Fitting a nanobody to a charged site on a Streptomyces protein

How does a binder grip a surface where arginines and acidic side chains lie side by side? Charges give up water reluctantly, so covering one usually calls for a well-placed partner. That is the problem posed by this site on a TIGR04222 domain-containing membrane protein from an unclassified Streptomyces. All structures and binding changes here are computed, and none has been confirmed by measurement.

The target, possibly one domain of the protein: MDEYGADGYGPDVYEPDVYELARLAGGPHRVAEVALLRLRERGLVRVIGSRVRSEGPADAGSAPVERALTELCARGASLAMVLAELARGPEVARIGQGLRAARLLGRVRPNRPTAAGRRLVARARRGGAWPAYVFDGPPVLPDRLLRRAFTRAQPPVGGLGKALVRMGKALDRAEDRHDRSGDGQDGGHDGGHSCGGGGGGGGD

The starting nanobody: EVQLVESGGGVVQPGGSLRLSCVASRIIFRISSAAWYRQTPGNQRDWLATIISSGELFYADSVKGRFTVSRDNAKNTVYLQMNSLRPEDTALYYCRDNDEDYWGQGTLVTVSS

Computed backbone of the complex, before any changes:
Amino acid sequence: MDEYGADGYGPDVYEPDVYELARLAGGPHRVAEVALLRLRERGLVRVIGSRVRSEGPADAGSAPVERALTELCARGASLAMVLAELARGPEVARIGQGLRAARLLGRVRPNRPTAAGRRLVARARRGGAWPAYVFDGPPVLPDRLLRRAFTRAQPPVGGLGKALVRMGKALDRAEDRHDRSGDGQDGGHDGGHSCGGGGGGGGD
Amino acid sequence: EVQLVESGGGVVQPGGSLRLSCVASRIIFRISSAAWYRQTPGNQRDWLATIISSGELFYADSVKGRFTVSRDNAKNTVYLQMNSLRPEDTALYYCRDNDEDYWGQGTLVTVSS
Repeated sequence: MDEYGADGYGPDVYEPDVYELARLAGGPHRVAEVALLRLRERGLVRVIGSRVRSEGPADAGSAPVERALTELCARGASLAMVLAELARGPEVARIGQGLRAARLLGRVRPNRPTAAGRRLVARARRGGAWPAYVFDGPPVLPDRLLRRAFTRAQPPVGGLGKALVRMGKALDRAEDRHDRSGDGQDGGHDGGHSCGGGGGGGGD
Repeated sequence: EVQLVESGGGVVQPGGSLRLSCVASRIIFRISSAAWYRQTPGNQRDWLATIISSGELFYADSVKGRFTVSRDNAKNTVYLQMNSLRPEDTALYYCRDNDEDYWGQGTLVTVSS
């Protein structure tokens, strides 16, 4: 029965949705990125610098990941946090579960597509119906500021990356302590310069 | 600065059809996602239809089945085909680019016998 083979799809019913393709092409984080870019194109969210904001509720026809995204964005959240929270959320997990049940994702390496999953993605790419960012991610976006926002929102690659970030922050904190060397003191000085009024003044 | 320019409005009888067009004021600007809105005096703008970069289409319930949004990438033009027009469709119709939040000045559609 080629129509209902191991992939779980028949020739008359088969049409992968965009989030299944995103999951296969770039993992859970790609699903979050694609959901946000699609909602931005619909005018339902706005990316402003490193932050994202909901511009209105998702309608009843929106996918579960899109509704979850709109809720995460309701309070004007960090782009990186929204993407990370959505990527590890239950809506994205259900997409992966469905793809594993259809044998499009591996059971041992759950973020790796099977040969069937790779063929599905390749066919969808050749079909030309989906924007390149579904398959290749934010680096292919034409808007330079948007590309930079998503690049900065990428999860760390590995432990070395985290270590380098921690080291940079530690050096910054040490520099700040030096600038305040006379005055860990509480008396007389208002040491509060954290809210943007603190040019040089914090260092006394 | 970029503005969108709507055209194709006019006077039409109930049951009639019109096609609205939307282009950018600057040829270098490419419209990739766009929405149509309409507004009557004293009311907020109502969202009608959207086309996004994938070509996917979204419609408000009030116009579903009667209005069709489309895009011609070669002409950098977005269209709204309006069929089975009713007197309550009388409004000022706006095009919006959702990526950059650019708007047009609107084109008037009047449906009257």

Numbering is sequential along each chain, not by antibody convention. Every mutation is in the nanobody, and each mutant is made from and compared with the incumbent, the best design so far.

What does Asn98→Tyr do in CDR3? Result: the mutant is predicted to bind far worse. Asn98 hydrogen-bonds to the backbone of target Glu41 and rests against Arg42 and Gly43. With tyrosine no reliable complex emerges, perhaps because the ring is too bulky so near the target's backbone.

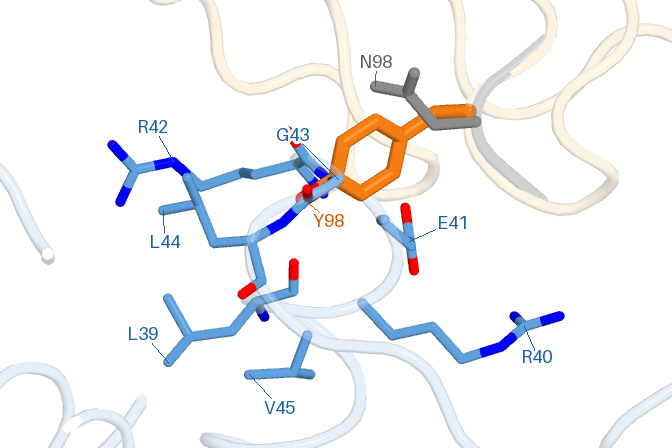
Asn98→Tyr on the earlier pose near target Glu41, Arg42 and Gly43, with the old side chain gray, the new one orange and the target blue. Here and below, any dashes link polar atoms that lie close in one sampled model; the text goes by what most predictions agree on, which may be fewer bonds.

How about Thr50→Gln/Glu56→Trp/Asp99→Trp, across CDR2 and CDR3? Result: predicted binding is greatly reduced. Thr50 only grazes the target, but Glu56 and Asp99 form salt bridges with target Arg38 and Arg40. Tryptophan can replace neither charge, though with three changes and an uncertain pose the blame cannot be divided.

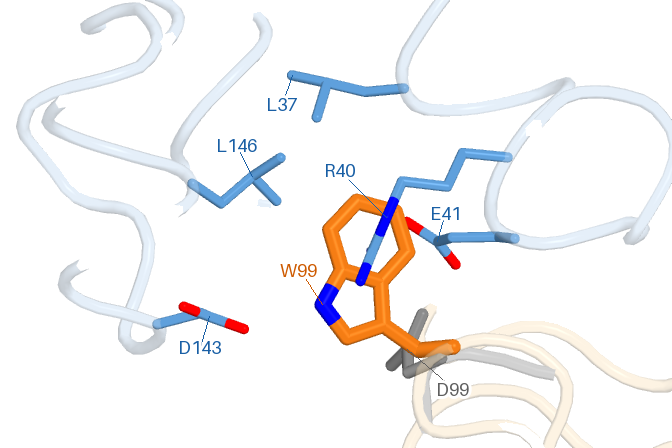
Asp99→Trp on the earlier pose near target Arg40, Glu41 and Asp143.

What follows from Ile52→Thr in CDR2? Result: the prediction is for much weaker binding. Ile52 lies against target Glu41 and Arg42, probably covering their hydrocarbon stems. Smaller, polar threonine offers less cover, and the model finds no convincing placement.

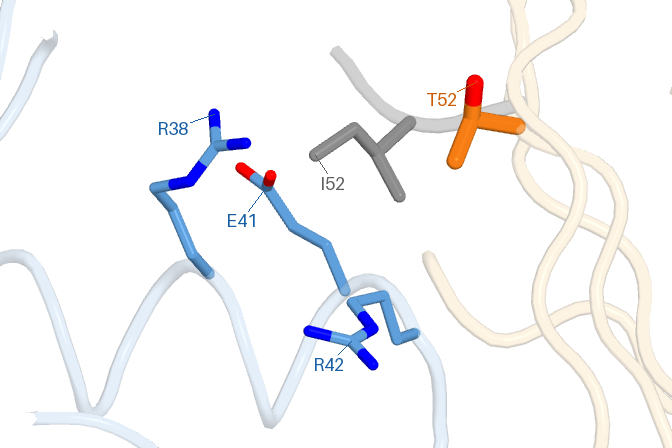
Ile52→Thr near target Arg38, Glu41 and Arg42.

And Ser53→Val/Glu56→Gln in CDR2, with Glu100→His in CDR3? Result: this mutant is expected to bind far worse. Replacing Glu100 removes an acid near target Asp143, but valine lacks Ser53's hydroxyl for bonding to target Glu41, and glutamine lacks Glu56's charge. Those losses may dominate, though no dependable pose shows it.

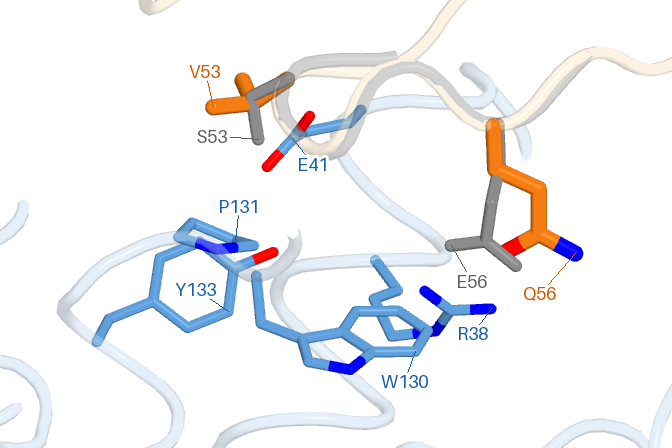
Glu56→Gln and Ser53→Val on the earlier pose near target Arg38, Glu41 and Trp130.

What if the only change is Ser53→Asn? Result: predicted binding is reduced. Serine hydrogen-bonds to target Glu41 through both backbone and side chain. Asparagine keeps only the backbone bond and leans on target Pro131, apparently a poor exchange.

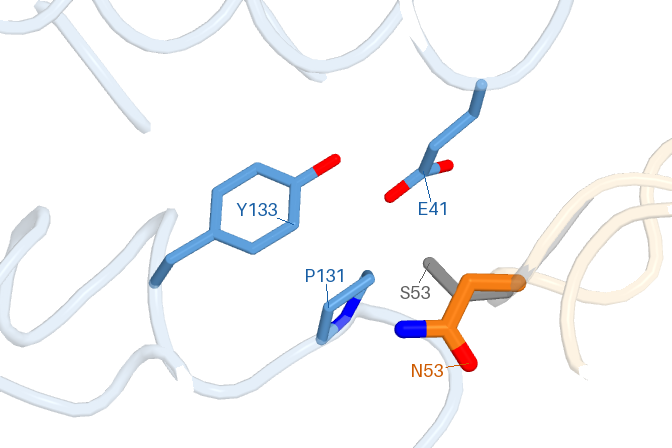
Ser53→Asn near target Glu41, Pro131 and Tyr133.

How does Phe58→Gln, in CDR2, compare? Result: modelled binding falls steeply. Phe58 sits against target Arg42, and aromatic faces suit arginine's flat, charged group. Losing the ring may explain why the complex no longer settles.

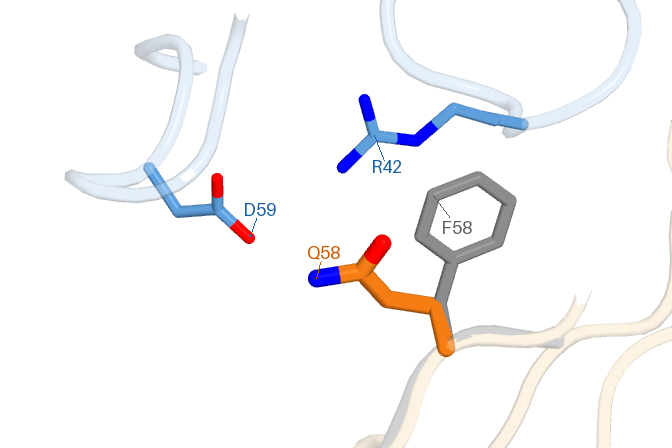
Phe58→Gln on the earlier pose near target Arg42 and Asp59.

What of Ser53→Glu/Ser54→Ala/Asp101→Leu, in CDR2 and CDR3? Result: the mutant is predicted to bind much worse. It brings an acid toward target Glu41, trims a serine touching target Trp130 and Pro131, and removes Asp101's salt bridge with target Arg46. The pose is unresolved, and no single cause stands out.

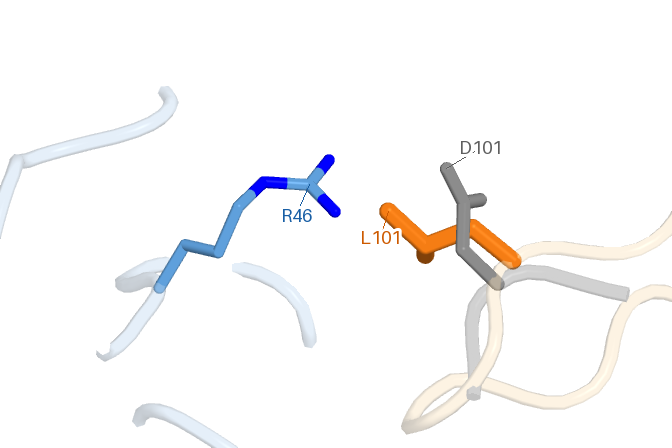
Asp101→Leu on the earlier pose near target Arg46.

Where does Glu56→Arg/Asn98→Tyr lead? Result: predicted binding drops sharply. Arginine would face target Arg38 with a like charge in place of a salt bridge. But Tyr98 was damaging alone, so this poorly defined complex says little about position 56.

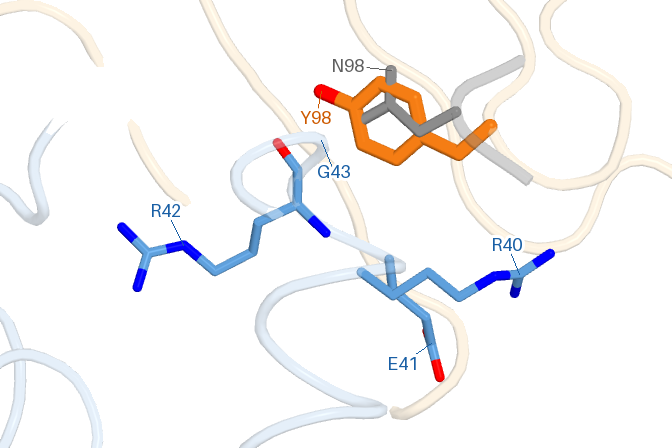
Asn98→Tyr on the earlier pose near target Arg40 through Gly43.

What about Glu56→Asp alone? Result: binding is predicted to be far weaker, with no trustworthy pose. The charge stays, but the side chain is one carbon shorter. Glutamate's reach presumably matters here for pairing with target Arg38 while touching Trp130.

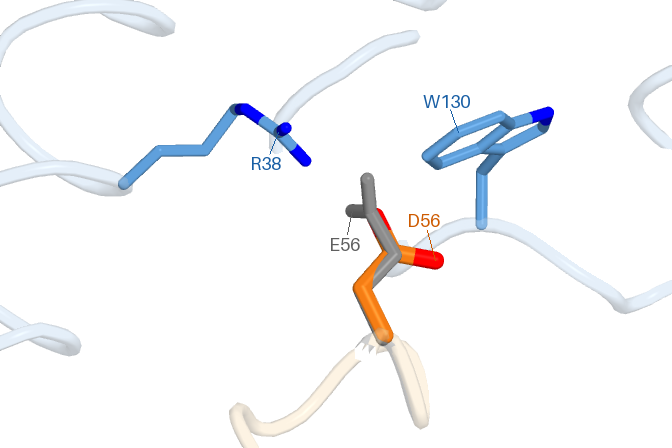
Glu56→Asp on the earlier pose near target Arg38 and Trp130.

What does Phe58→Tyr bring? Result: predicted binding is essentially unchanged, and the incumbent stays. Tyrosine rests on target Arg42 just as phenylalanine does, suggesting that the ring matters and the hydroxyl adds little.

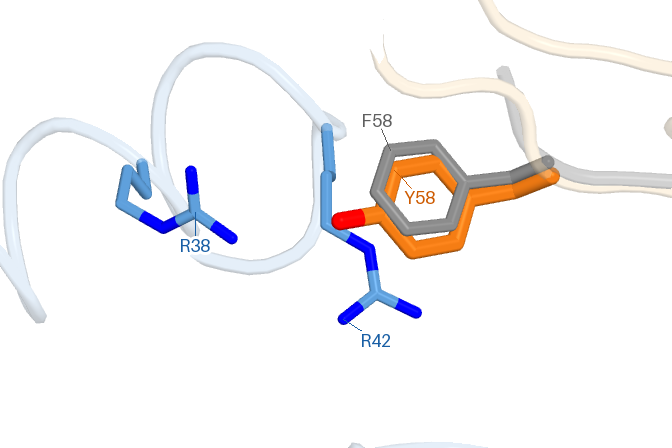
Phe58→Tyr near target Arg38 and Arg42.

And Phe58→Trp/Asp99→Glu? Result: the mutant is predicted to bind worse. The ring facing target Arg42 and the acid facing target Arg40 both grow. Either might spoil the fit, but the placement is too uncertain to tell.

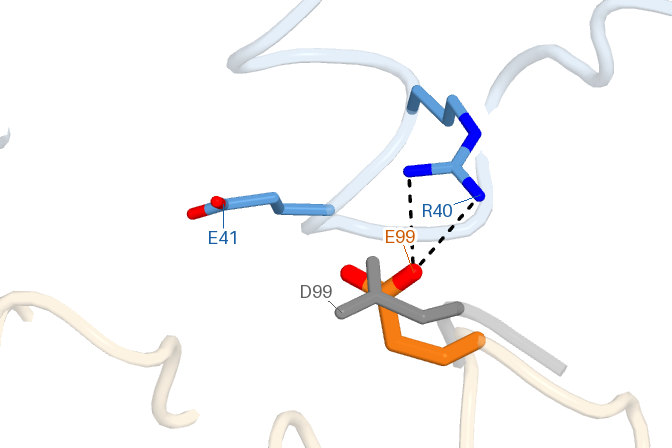
Asp99→Glu near target Arg40 and Glu41.

What happens with Ser33→Glu/Ser53→Glu/Asn98→Ala, one mutation in each CDR? Result: predicted binding is about the same, so the incumbent remains. All three original residues touch target Glu41, yet the mutant docks differently. Glu33 and Glu53 hydrogen-bond to target Asn111, and Ala98's backbone bonds to target Arg109. The new acids may be avoiding Glu41, so this tie does not show that the original pose tolerates them.

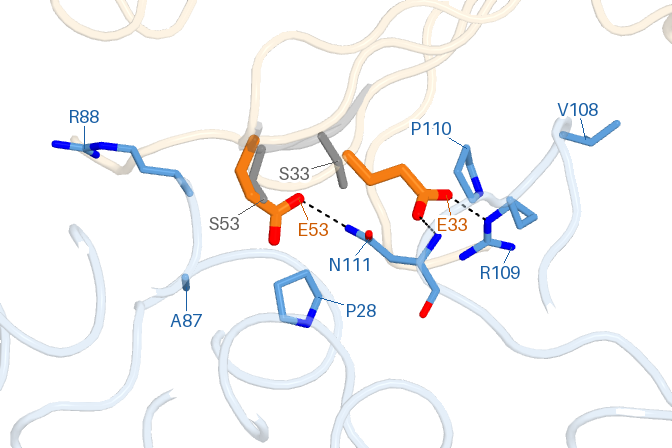
Ser53→Glu and Ser33→Glu near target Arg88, Arg109 and Asn111, with the old binder laid onto the new pose.

How does Asn98→Val/Asp101→Glu fare in CDR3? Result: predicted binding is improved, and this becomes the incumbent. Val98 packs against target Glu41 without asparagine's hydrogen bond, while Glu101 meets target Arg46 through a backbone hydrogen bond instead of a salt bridge. The nanobody shifts, losing Ser53's bonds to Glu41, and its framework residues Tyr37 and Trp47 now bond to the backbone of target Gly43 and Arg42, respectively. That new seating may explain the gain, which neither mutation can claim alone.

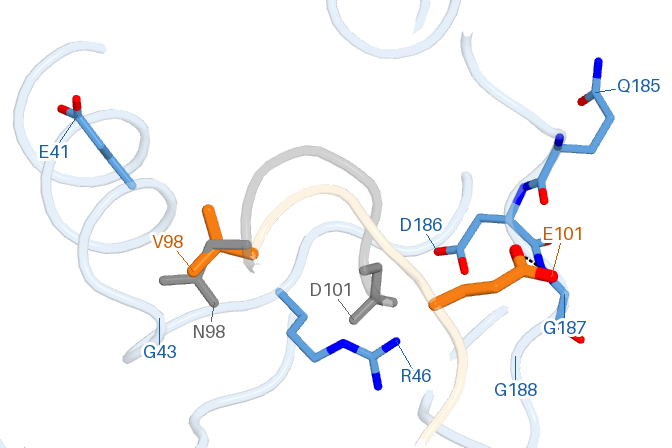
Asn98→Val and Asp101→Glu near target Glu41, Gly43 and Arg46, with the old binder laid onto the new pose.

What does Ile52→Thr do in this background? Result: predicted binding holds about level, and the mutation is not kept. Threonine gives up isoleucine's contacts with target Glu41 and Arg42. That this no longer costs much suggests the framework now shares the load.

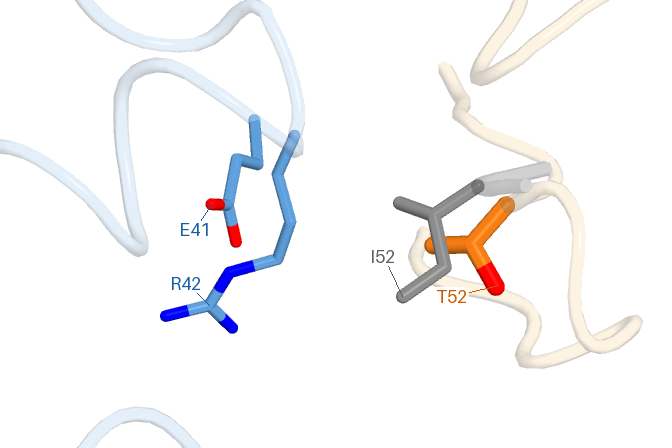
Ile52→Thr near target Glu41 and Arg42.

What comes of Arg96→Tyr/Val98→Gly/Tyr102→Asn in CDR3? Result: the mutant is predicted to bind far worse, and its placement is unclear. Arg96 lies against target Arg46 despite their like charges, Val98 covers target Glu41, and Tyr102 has no lasting contact. Lost packing or a floppier loop could be responsible.

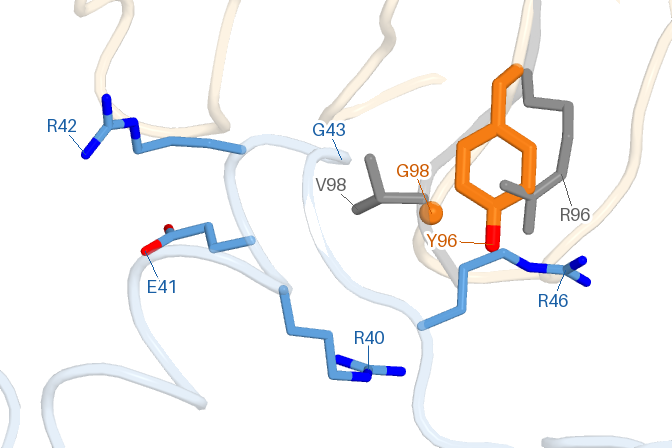
Arg96→Tyr and Val98→Gly on the earlier pose near target Glu41, Gly43 and Arg46.

And Thr50→Gly/Ile52→Thr/Glu100→Phe, in CDR2 and CDR3? Result: this mutant is predicted to bind better and takes over as incumbent. Thr50 had been hydrogen-bonding to the backbone of target Arg42; now Gly50 only brushes that residue, and Thr52 only brushes target Glu41. Position 100 has no stable contact before or after. The pose shifts again: Glu101 loses its backbone bond, while the binder's Trp47 packs against target Gly43 and its Arg96 bonds to that glycine's backbone. Smaller side chains may allow a closer approach, but the credit belongs to the set.

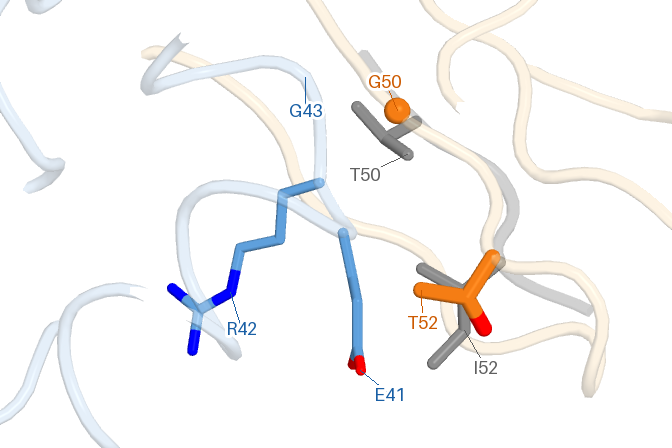
Thr50→Gly and Ile52→Thr near target Glu41, Arg42 and Gly43.

What about Ala35→Gly/Thr52→Val, in CDR1 and CDR2? Result: predicted binding is greatly reduced, with no well-defined complex. Ala35 merely skims target Arg42 and Gly43, and Thr52 skims Glu41. Such light contacts do not explain the drop, though glycine might loosen the nanobody's own structure.

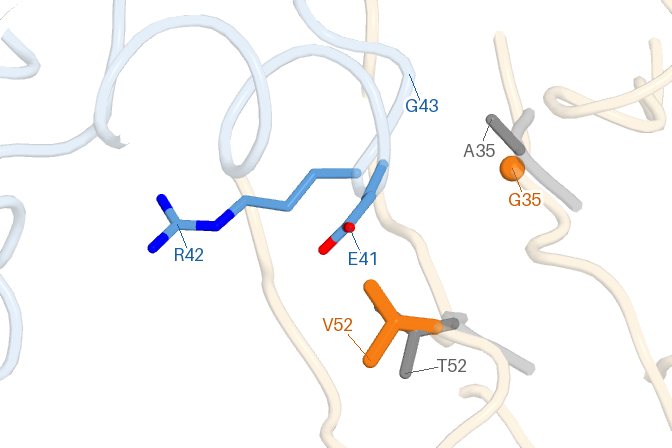
Thr52→Val and Ala35→Gly near target Glu41, Arg42 and Gly43.

What does Phe29→Ser do in CDR1? Result: predicted binding improves, making this the incumbent. Neither side chain holds a contact with the target, so the effect is presumably indirect. Elsewhere, the binder's Val98 gains a backbone hydrogen bond to target Arg40 and its Trp103 packs against target Arg46, while Arg96 loses its bond to Gly43 and Asp99 nears the like-charged target Asp143.

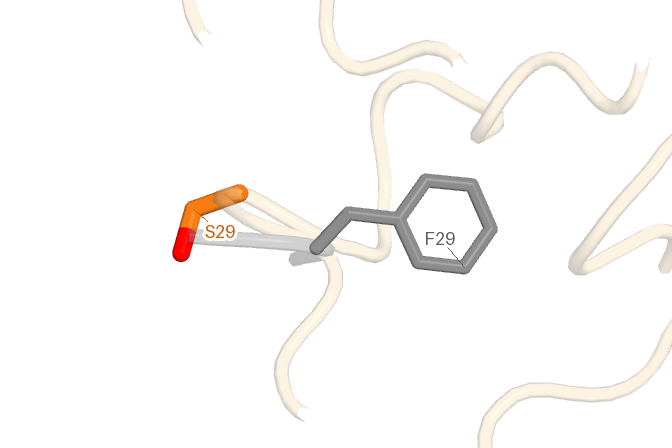
Phe29→Ser, with the old binder laid onto the new pose and no target residue close enough to draw.

The best design overall carries Phe29→Ser/Thr50→Gly/Ile52→Thr/Asn98→Val/Glu100→Phe/Asp101→Glu. It is predicted to bind far better than the start, and its interface is modelled with confidence.

Its sequence: EVQLVESGGGVVQPGGSLRLSCVASRIISRISSAAWYRQTPGNQRDWLAGITSSGELFYADSVKGRFTVSRDNAKNTVYLQMNSLRPEDTALYYCRDVDFEYWGQGTLVTVSS

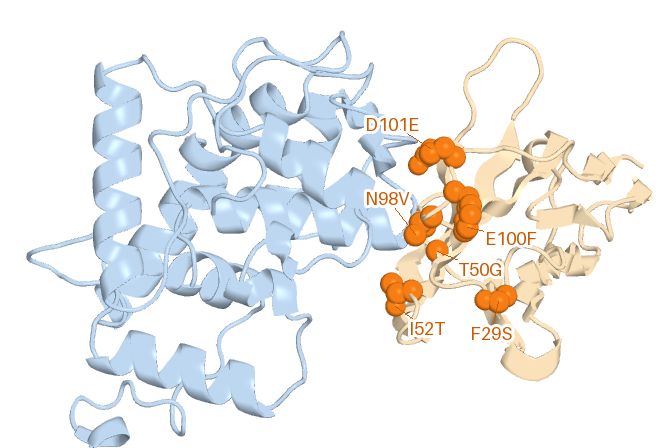
The final complex, with the target pale blue, the binder pale orange and side chains that differ from the start as orange spheres.

So what does this target want? The predictions favor acids opposite its arginines, with binder Asp99 pairing with Arg40 and binder Glu101 with Arg46. They favor phenylalanine or tyrosine at binder position 58 against target Arg42, and compact Val98 and Thr52 against target Glu41. The framework carries much of the interface too: Tyr37 and Trp47 hydrogen-bond to the target backbone at Gly43 and Arg42 and pack against its Glu55, Trp103 lies against its Arg46, and Lys64 pairs with its Asp59. Small residues at binder positions 29 and 50 also feature, although glycine at 50 was never tried alone.

The predictions argue against tyrosine at binder position 98, against losing the ring at 58 and, in the starting pose, against shortening Glu56 or swapping Ser53 for asparagine. Some like-charge neighbours are tolerated, and a mutation's cost depends on the pose, as Ile52→Thr shows.